A tryptophan on one of the target's helices sits at the centre of this binding site, with small and hydrophobic neighbours on one side and a patch of strands and loops nearby. The target is a transcriptional regulator from Thiotrichaceae, possibly a single domain of it, and the binder is a nanobody. Every structure and outcome here is a computed prediction, untested by experiment.

Target: MRTLTISLMDSQSAMRDMRQSAIRAWKTGEYQDEALTYATPAQLFKVFTLERWEIIACLQQQAKPISLLELSRLLGVSTQHLQEDLDVLLAEGVVERNANGISTPYAAIHTDFTLKKAA

Starting nanobody: QVQLQESGGGLVQAGGSLRLSCAASGSTSNILLMGWYRQAPGKEREFVAAILVDGDTLYADSVKGRFTISRDNAKNTVYLQMNSLKPEDTAVYYCAVFTGGPGAGLYWGQGTQVTVSS

Folding the sequences together gives this model.
């Protein structure tokens, strides 16, 4: 079972955290958590729109990879609009596409962020 | 998905030198470090050396001062210069990379044999 964590982190902190995680993984040979970070809430929500969350949820319920046409039917969305959303999700690595079809490897997606008043 | 190709292994006399190379291809944009592990017969795979994306290096104590890791960022290739080789360095050397983000993890090459004769 793979879990993706989506969170907010400024670029310097994200690089520092990834560096430390990579060193730990290298020294121990142990599994590391998969994470996707965005610098601002606006960047996060531009990627993870309502429609794109619906695509992810639909794919999580499928036992096997499915075609673009079948996904279009399940969601009631044109294949053109669906492809535009999928291109973004593919680029971020949240969904996959290969000869067998479209799928998501993540059984769970954990979102963990706090929107704070600027100091 | 990262594919790794090692080269440079072989048979060498104790005290000699070898240079290993490992080229990464595929989805290489999220590589955070590259480096080497080794596995001798009947032993567990052990860390040898790594180089981070920022150029910092890590070495196992057993190879410090004898091995040097370097990277050609333009080619996504890592090199391991092995000097003053000892029979106990005999092992299969595996190239590995660690990637971040979705699909984060360690990716392994097929290995290259290094044999140091006394």
């Amino acid at each position: 079972m793979r879990t993706l964590t989506i969170s907010l982190m400024d670029s310097q902190s994200a690089m520092r955290d990834m560096r430390q995680s990579a060193i730990r993984a290298w020294k121990t040979g142990e599994y590391q958590d998969e994470a996707l970070t965005y610098a601002t809430p606006a960047q996060l929500f531009k990627v993870f729109t309502l429609e794109r969350w619906e695509i992810i949820a639909c794919l999580q319920q499928q036992a096997k990879p499915i075609s673009l046409l079948e996904l279009s039917r399940l969601l009631g969305v044109s294949t053109q609009h669906l492809q535009e959303d999928l291109d973004v999700l593919l680029a971020e690595g949240v969904v996959e596409r290969n000869a067998n079809g479209i799928s998501t490897p993540y059984a769970a997606i954990h979102t963990d962020f706090t929107l704070k008043k600027a100091a | 998905q990262v594919q790794l190709q090692e080269s440079g292994g072989g048979l060498v006399q104790a005290g000699g030198s070898l240079r290993l190379s490992c080229a990464a291809s595929g989805s290489t944009s999220n590589i955070l470090l590259m480096g080497w592990y080794r596995q001798a017969p009947g032993k567990e795979r052990e860390f040898v050396a790594a180089i981070l994306v920022d150029g910092d290096t890590l070495y196992a104590d057993s190879v410090k001062g004898r091995f040097t890791i370097s990277r050609d960022n333009a080619k996504n290739t890592v090199y391991l210069q092995m000097n003053s080789l000892k029979p106990e360095d005999t092992a299969v050397y595996y190239c590995a990379v660690f990637t971040g983000g979705p699909g984060a993890g360690l990716y392994w090459g097929q290995g290259t044999q290094v044999t140091v004769s006394s």

Numbering runs sequentially along each chain, without an antibody numbering scheme. At the start, the binder's L33, Y37, F47, A50, A96 and L106 surround that tryptophan, target W26. Its CDR2 loop meets target R19 and I23, while CDR3 reaches toward the strands. Each candidate mutates the working design, the best binder so far, and is compared with it.

## Candidate 1: positions 33, 98 and 102

Problem: How do L to V at position 33, F to Y at position 98 and P to R at position 102 affect complex formation?

Solution: Complex formation is predicted to be disfavoured, and no reliable pose emerges. Binder L33 and F98 cover the target helix around A22, while P102 rests against target L4, L36, G93 and Y106. Arginine may suit that largely hydrophobic patch poorly, but the three effects cannot be separated.

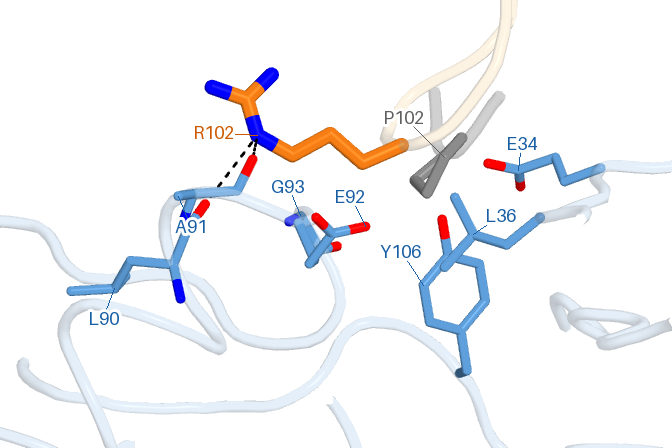
P to R at position 102 near target L36, G93 and Y106, with the old side chain gray, the new one orange and target residues blue. The close-ups each come from a single predicted structure, whose polar contacts are dashed; some don't hold up in repeat predictions, and the text doesn't count them.

## Candidate 2: position 52

Problem: Would you expect L to Q at position 52 to destabilise the complex?

Solution: Yes, it is likely destabilised. In CDR2, L52 packs against target R19 and I23. With glutamine the binder's placement becomes uncertain, perhaps because a polar amide is a poor partner for their hydrocarbon surfaces.

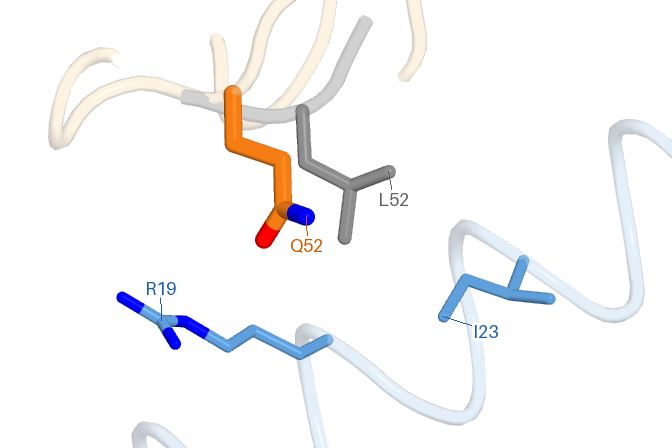
L to Q at position 52, beside target R19 and I23.

## Candidate 3: position 103

Problem: Does G to L at position 103 improve complementarity?

Solution: No, predicted binding worsens, with no dependable pose. The backbone of G103, in CDR3, hydrogen bonds to target E34 and Y106. A branched, greasy side chain may be unwelcome in these polar surroundings.

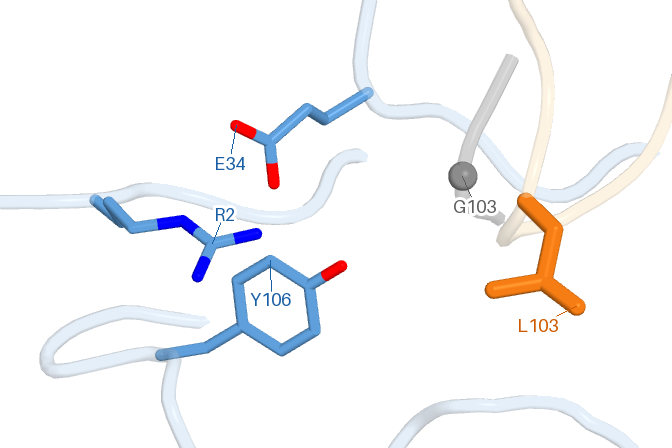
G to L at position 103, with target R2, E34 and Y106.

## Candidate 4: positions 50, 101 and 104

Problem: With A to V at position 50, G to I at position 101 and A to Q at position 104, would the binder hold on more firmly?

Solution: No, less firmly, according to the prediction. Binder A50 lies against target W26, G101 grazes target E34 and A35, and A104 touches target E34. All three grow, so crowding is plausible, but there is no trustworthy pose to show where.

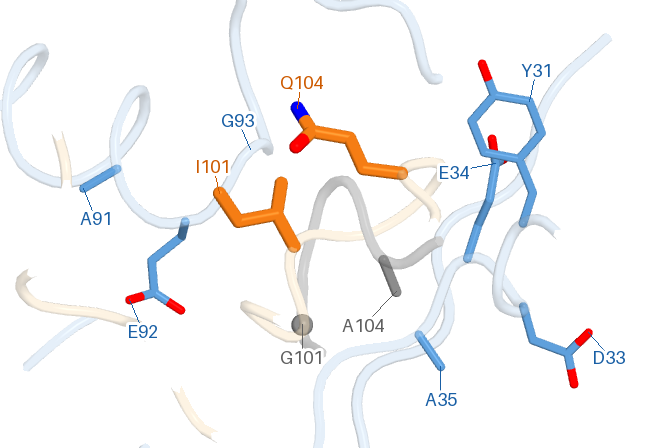
A to Q at position 104 and G to I at position 101, near target E34, A35 and E92.

## Candidate 5: positions 54, 58 and 103

Problem: Do D to P at position 54, L to D at position 58 and G to Y at position 103 reduce binding?

Solution: Yes, predicted binding falls and the pose is unresolved. The mutations remove D54's salt bridge partner role with target R19, put a charge where L58 meets target I23, and add a bulky ring to CDR3. Any could contribute.

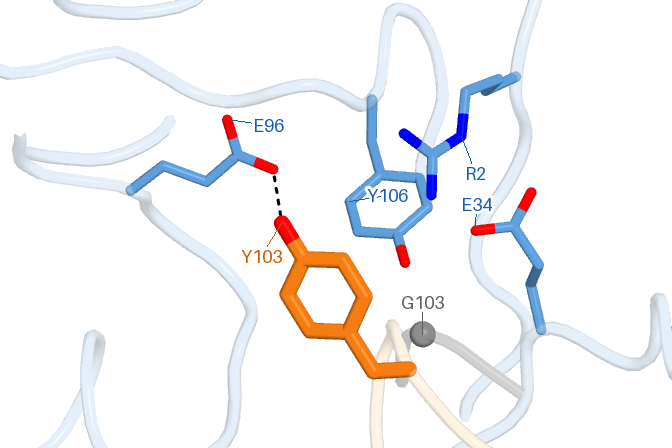
G to Y at position 103, among target R2, E34, E96 and Y106.

## Candidate 6: positions 30, 103 and 105

Problem: What do N to S at position 30, G to D at position 103 and G to A at position 105 do to complex formation?

Solution: It is predicted to be strongly disfavoured, with no convincing pose. Binder N30 and G105 have no lasting target contacts. Aspartate at 103 may be repelled by target E34, though losing two glycines could also distort CDR3.

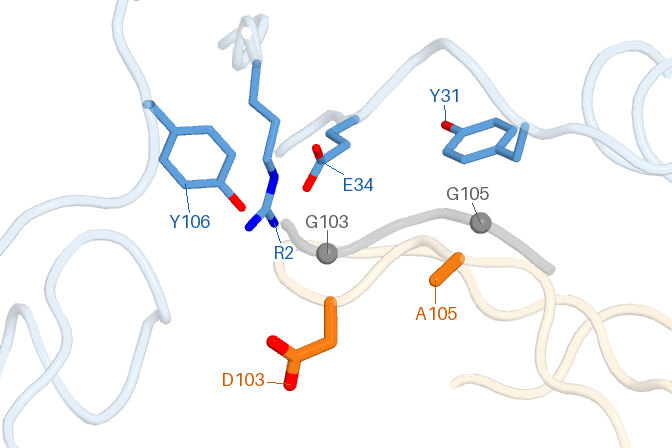
G to D at position 103 and G to A at position 105, near target R2, E34 and Y106.

## Candidate 7: position 52

Problem: Would L to D at position 52 destabilise the complex?

Solution: Yes, destabilisation is likely, and the binder has no clear placement. Aspartate might seem a natural partner for target R19, but it gives up leucine's packing against both that residue and target I23. Together with the glutamine result, this suggests the position needs a nonpolar side chain.

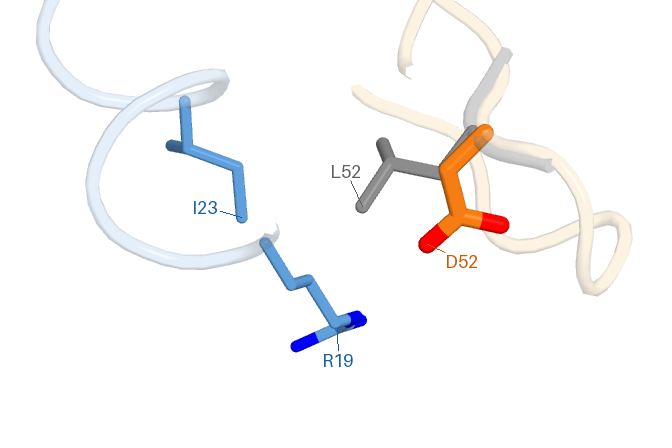
L to D at position 52, laid onto the earlier design's pose beside target R19 and I23.

## Candidate 8: positions 52, 98 and 101

Problem: Do L to I at position 52, F to Y at position 98 and G to Y at position 101 improve complementarity?

Solution: Yes, predicted binding improves, and this becomes the working design. Binder I52 keeps the packing on target R19 and I23, and Y98 keeps target A22 and A25 while losing Q32. Where glycine hardly reached the target, Y101 packs against its L4, E34, L36, E92, G93 and Y106 and hydrogen bonds to the backbone of its E92 and V94.

Binder P102 gives up target L36 and Y106, G103 loses its bond to target Y106, and A104 gains a backbone bond to target E34. A ring that both packs and hydrogen bonds at 101 is a tempting explanation, but no mutation is tested alone.

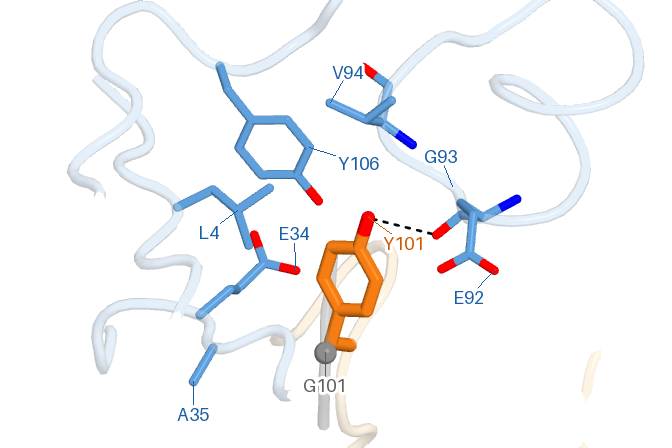
G to Y at position 101, among target L4, E92, G93, V94 and Y106.

## Candidate 9: positions 58, 101 and 106

Problem: Given L to F at position 58, Y to L at position 101 and L to H at position 106, would the binder grip more firmly?

Solution: No, the modelled grip is far weaker and the pose uncertain. Leucine cannot make Y101's side-chain hydrogen bonds. Binder L58's contact with target I23 and binder L106's contacts with target W26 and G29 are also at stake, so the cause may be shared.

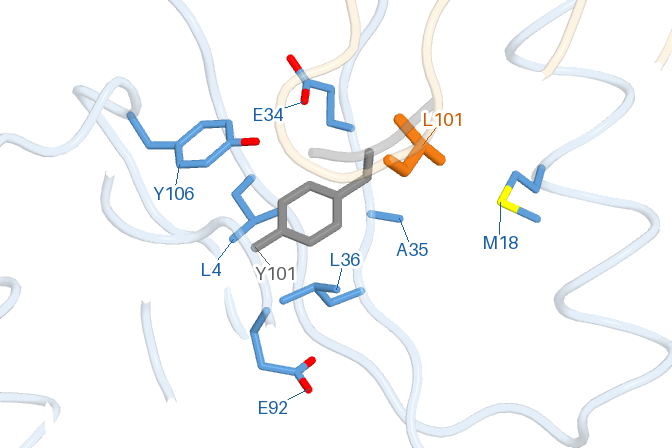
Y to L at position 101, near target L4, L36, E92 and Y106.

## Candidate 10: position 103

Problem: Does G to N at position 103 reduce binding?

Solution: No, predicted binding increases greatly, and the working design takes on N103. Its backbone keeps the hydrogen bond to target E34 and regains the one to target Y106, while binder A104 adds a backbone bond to target R2. The position can evidently accept a side chain. A small, neutral amide may settle the loop against this polar patch in a way that leucine, tried in an earlier background, does not.

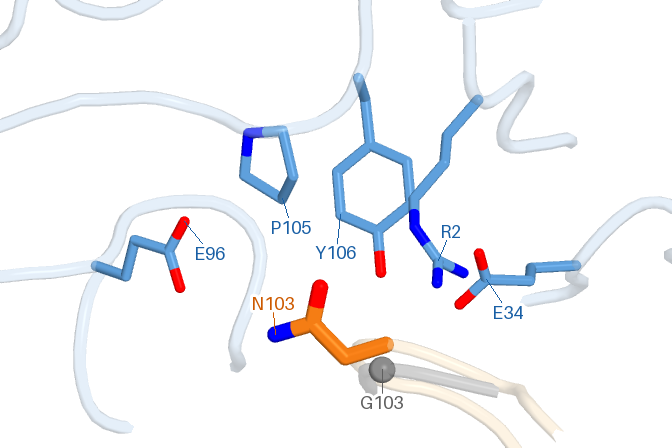
G to N at position 103, with target R2, E34, E96 and Y106.

## Candidate 11: positions 97, 101 and 103

Problem: How do V to Y at position 97, Y to R at position 101 and N to S at position 103 affect complex formation?

Solution: It is predicted to be heavily disfavoured. Binder R101 still touches target E34 and hydrogen bonds to target E92 and Y106, but loses the packing on target L4, L36 and G93. Neither Y97 nor S103 holds a steady contact, and A104's bond to target R2 disappears. New contacts elsewhere, such as binder F47 with target K27, apparently cannot make up for a looser CDR3.

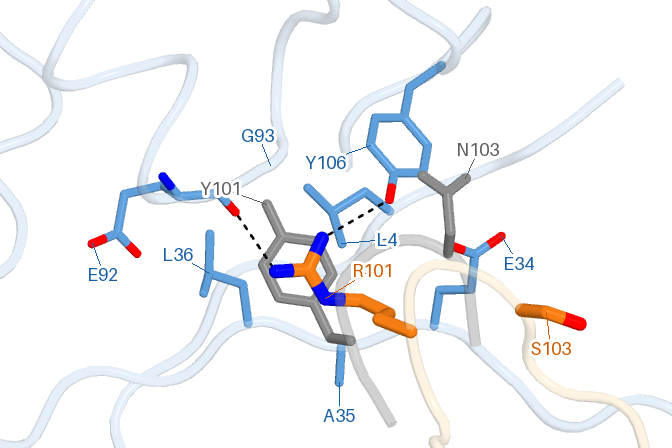
Y to R at position 101 and N to S at position 103, near target E34, E92 and Y106.

## Candidate 12: position 98

Problem: Should Y to R at position 98 destabilise the complex?

Solution: Yes, the expected destabilisation is large. Arginine keeps target A22 and A25, adds W26 and Q32, and hydrogen bonds to the backbone of target A25 and E30, although binder A104 loses its bond to target R2. These contacts do not readily explain the drop. Partly burying a charge may cost more than the new bonds repay.

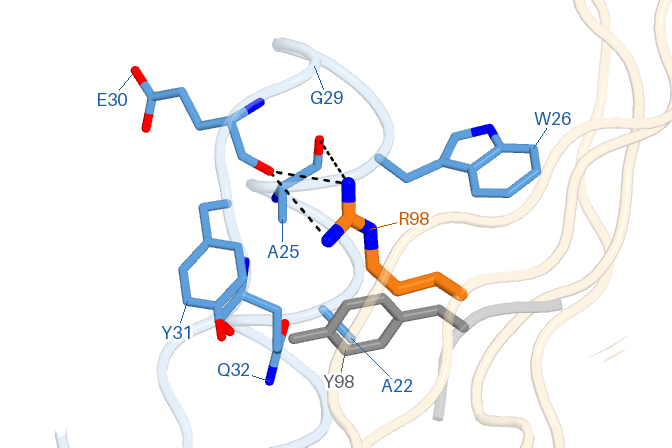
Y to R at position 98, beside target A22, A25, W26 and E30.

## Candidate 13: positions 34, 54 and 104

Problem: Do M to L at position 34, D to E at position 54 and A to Y at position 104 improve the fit?

Solution: No, predicted binding worsens sharply, leaving no credible pose. Binder M34 only brushes target W26, and glutamate keeps D54's charge while changing its reach toward target R19. Tyrosine might disturb A104's backbone bonds to target R2 and E34, but its effect is not isolated.

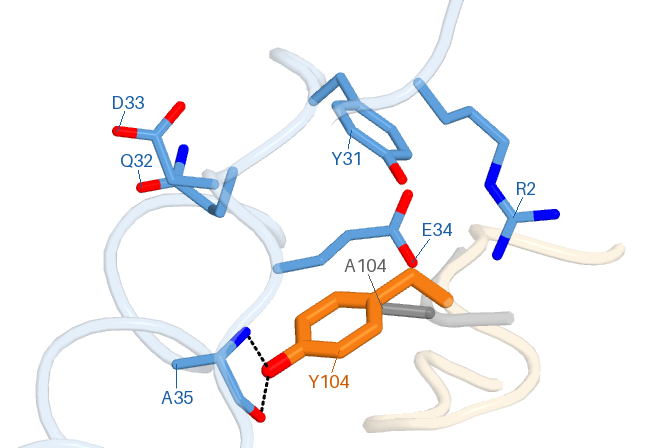
A to Y at position 104, near target R2, Q32 and E34.

## Candidate 14: positions 35, 98 and 101

Problem: With G to D at position 35, Y to F at position 98 and Y to F at position 101, would the binder hold on more tightly?

Solution: No, much less tightly in the prediction, which yields no settled pose. Phenylalanine at 101 lacks the hydroxyl for bonding to the target backbone, while at 98 it restores the starting residue. Aspartate at 35 also brings a charge close to target W26, so the hydroxyl's worth remains unproven.

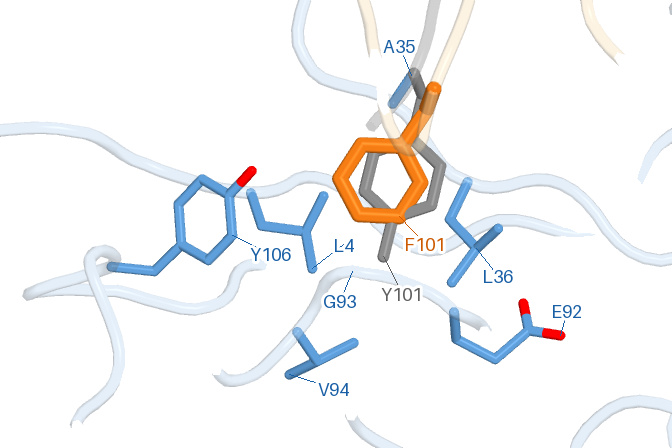
Y to F at position 101, near target E92, G93, V94 and Y106.

## Candidate 15: positions 33, 34 and 56

Problem: Do L to I at position 33, M to R at position 34 and D to N at position 56 reduce binding?

Solution: No, predicted binding increases, and all three join the working design. Binder I33 keeps target A22 and W26 and adds I23, while R34 only skims target W26, as methionine did. N56 gives up a salt bridge to target R19, and binder N103 gains packing on target R2. Closer coverage of the helix may help, though the credit belongs to the set.

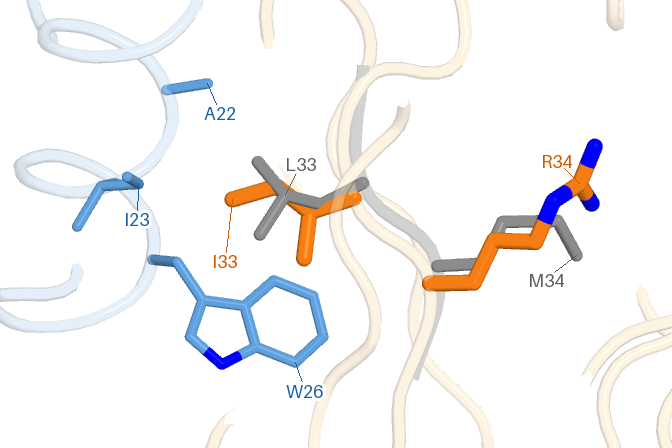
L to I at position 33 and M to R at position 34, by target A22, I23 and W26.

## Candidate 16: position 33

Problem: What does I to F at position 33 do to complex formation?

Solution: It is predicted to be strongly disfavoured, and the binder cannot be placed reliably. In CDR1, I33 nestles against target A22, I23 and W26. Phenylalanine is also hydrophobic, but its rigid ring is probably too bulky for a space that accommodates leucine or isoleucine.

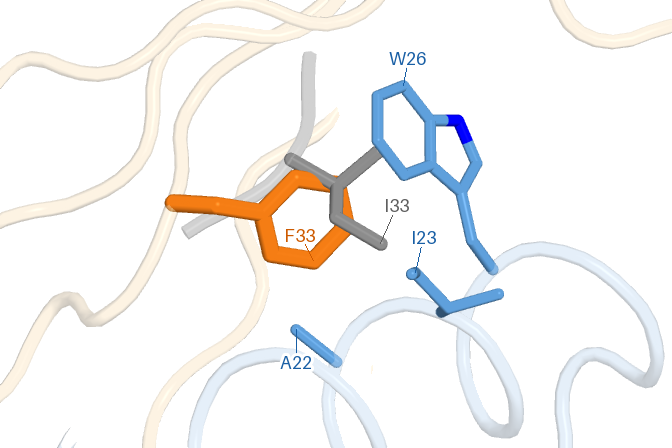
I to F at position 33, against target A22, I23 and W26.

## Candidate 17: positions 54, 98 and 106

Problem: Would you expect D to N at position 54, Y to F at position 98 and L to A at position 106 to destabilise the complex?

Solution: Yes, likely by a wide margin, and the pose is in doubt. Neutralising D54 removes the remaining salt bridge to target R19, and shortening binder L106 probably uncovers part of target W26. Y98, which lies on target A22, A25 and W26, loses its hydroxyl too. Their separate costs are unknown.

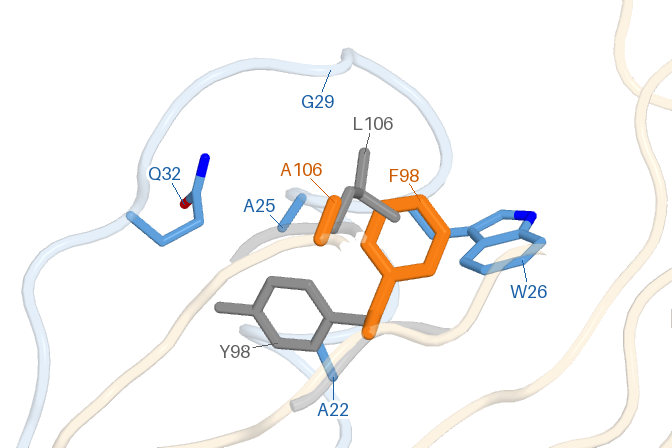
Y to F at position 98 and L to A at position 106, laid onto the earlier design's pose near target A22, A25 and W26.

## What this target wants

The best design is candidate 15, which also carries the mutations of candidates 8 and 10. It is predicted to bind far better than the starting nanobody, with a confidently modelled interface.

Final nanobody: QVQLQESGGGLVQAGGSLRLSCAASGSTSNILIRGWYRQAPGKEREFVAAIIVDGNTLYADSVKGRFTISRDNAKNTVYLQMNSLKPEDTAVYYCAVYTGYPNAGLYWGQGTQVTVSS

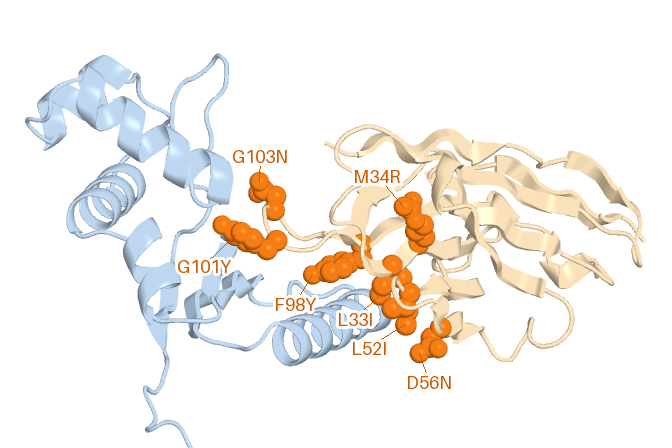
The final complex, with the target pale blue, the binder pale orange and side chains that differ from the start as orange spheres.

On the helix, the predictions favour a close, mostly hydrophobic enclosure of target W26 by binder I33, Y37, F47, A50, A96, Y98 and L106, with Y37 also hydrogen bonding to its backbone. Position 33 suits a medium aliphatic side chain, and 98 an aromatic one. Position 52 does best with leucine or isoleucine against target R19 and I23. Beside it, D54 keeps a salt bridge to target R19, whereas the one from position 56 appears dispensable.

On the strands and loops, the predictions favour tyrosine at 101, packing and bonding to the target backbone at E92 and V94, although it is never tested alone. The clearest single gain is asparagine at 103. In the final model it bonds to target E34 and Y106 through its backbone and to target R2 and E96 through its side chain, while the small A104 adds backbone bonds to target R2 and E34.

The single mutations argue against phenylalanine at 33, polar or acidic residues at 52, arginine at 98 and leucine at 103. Extra contacts alone do not ensure better predicted binding: the side chain's size and polarity also have to suit the surface it meets.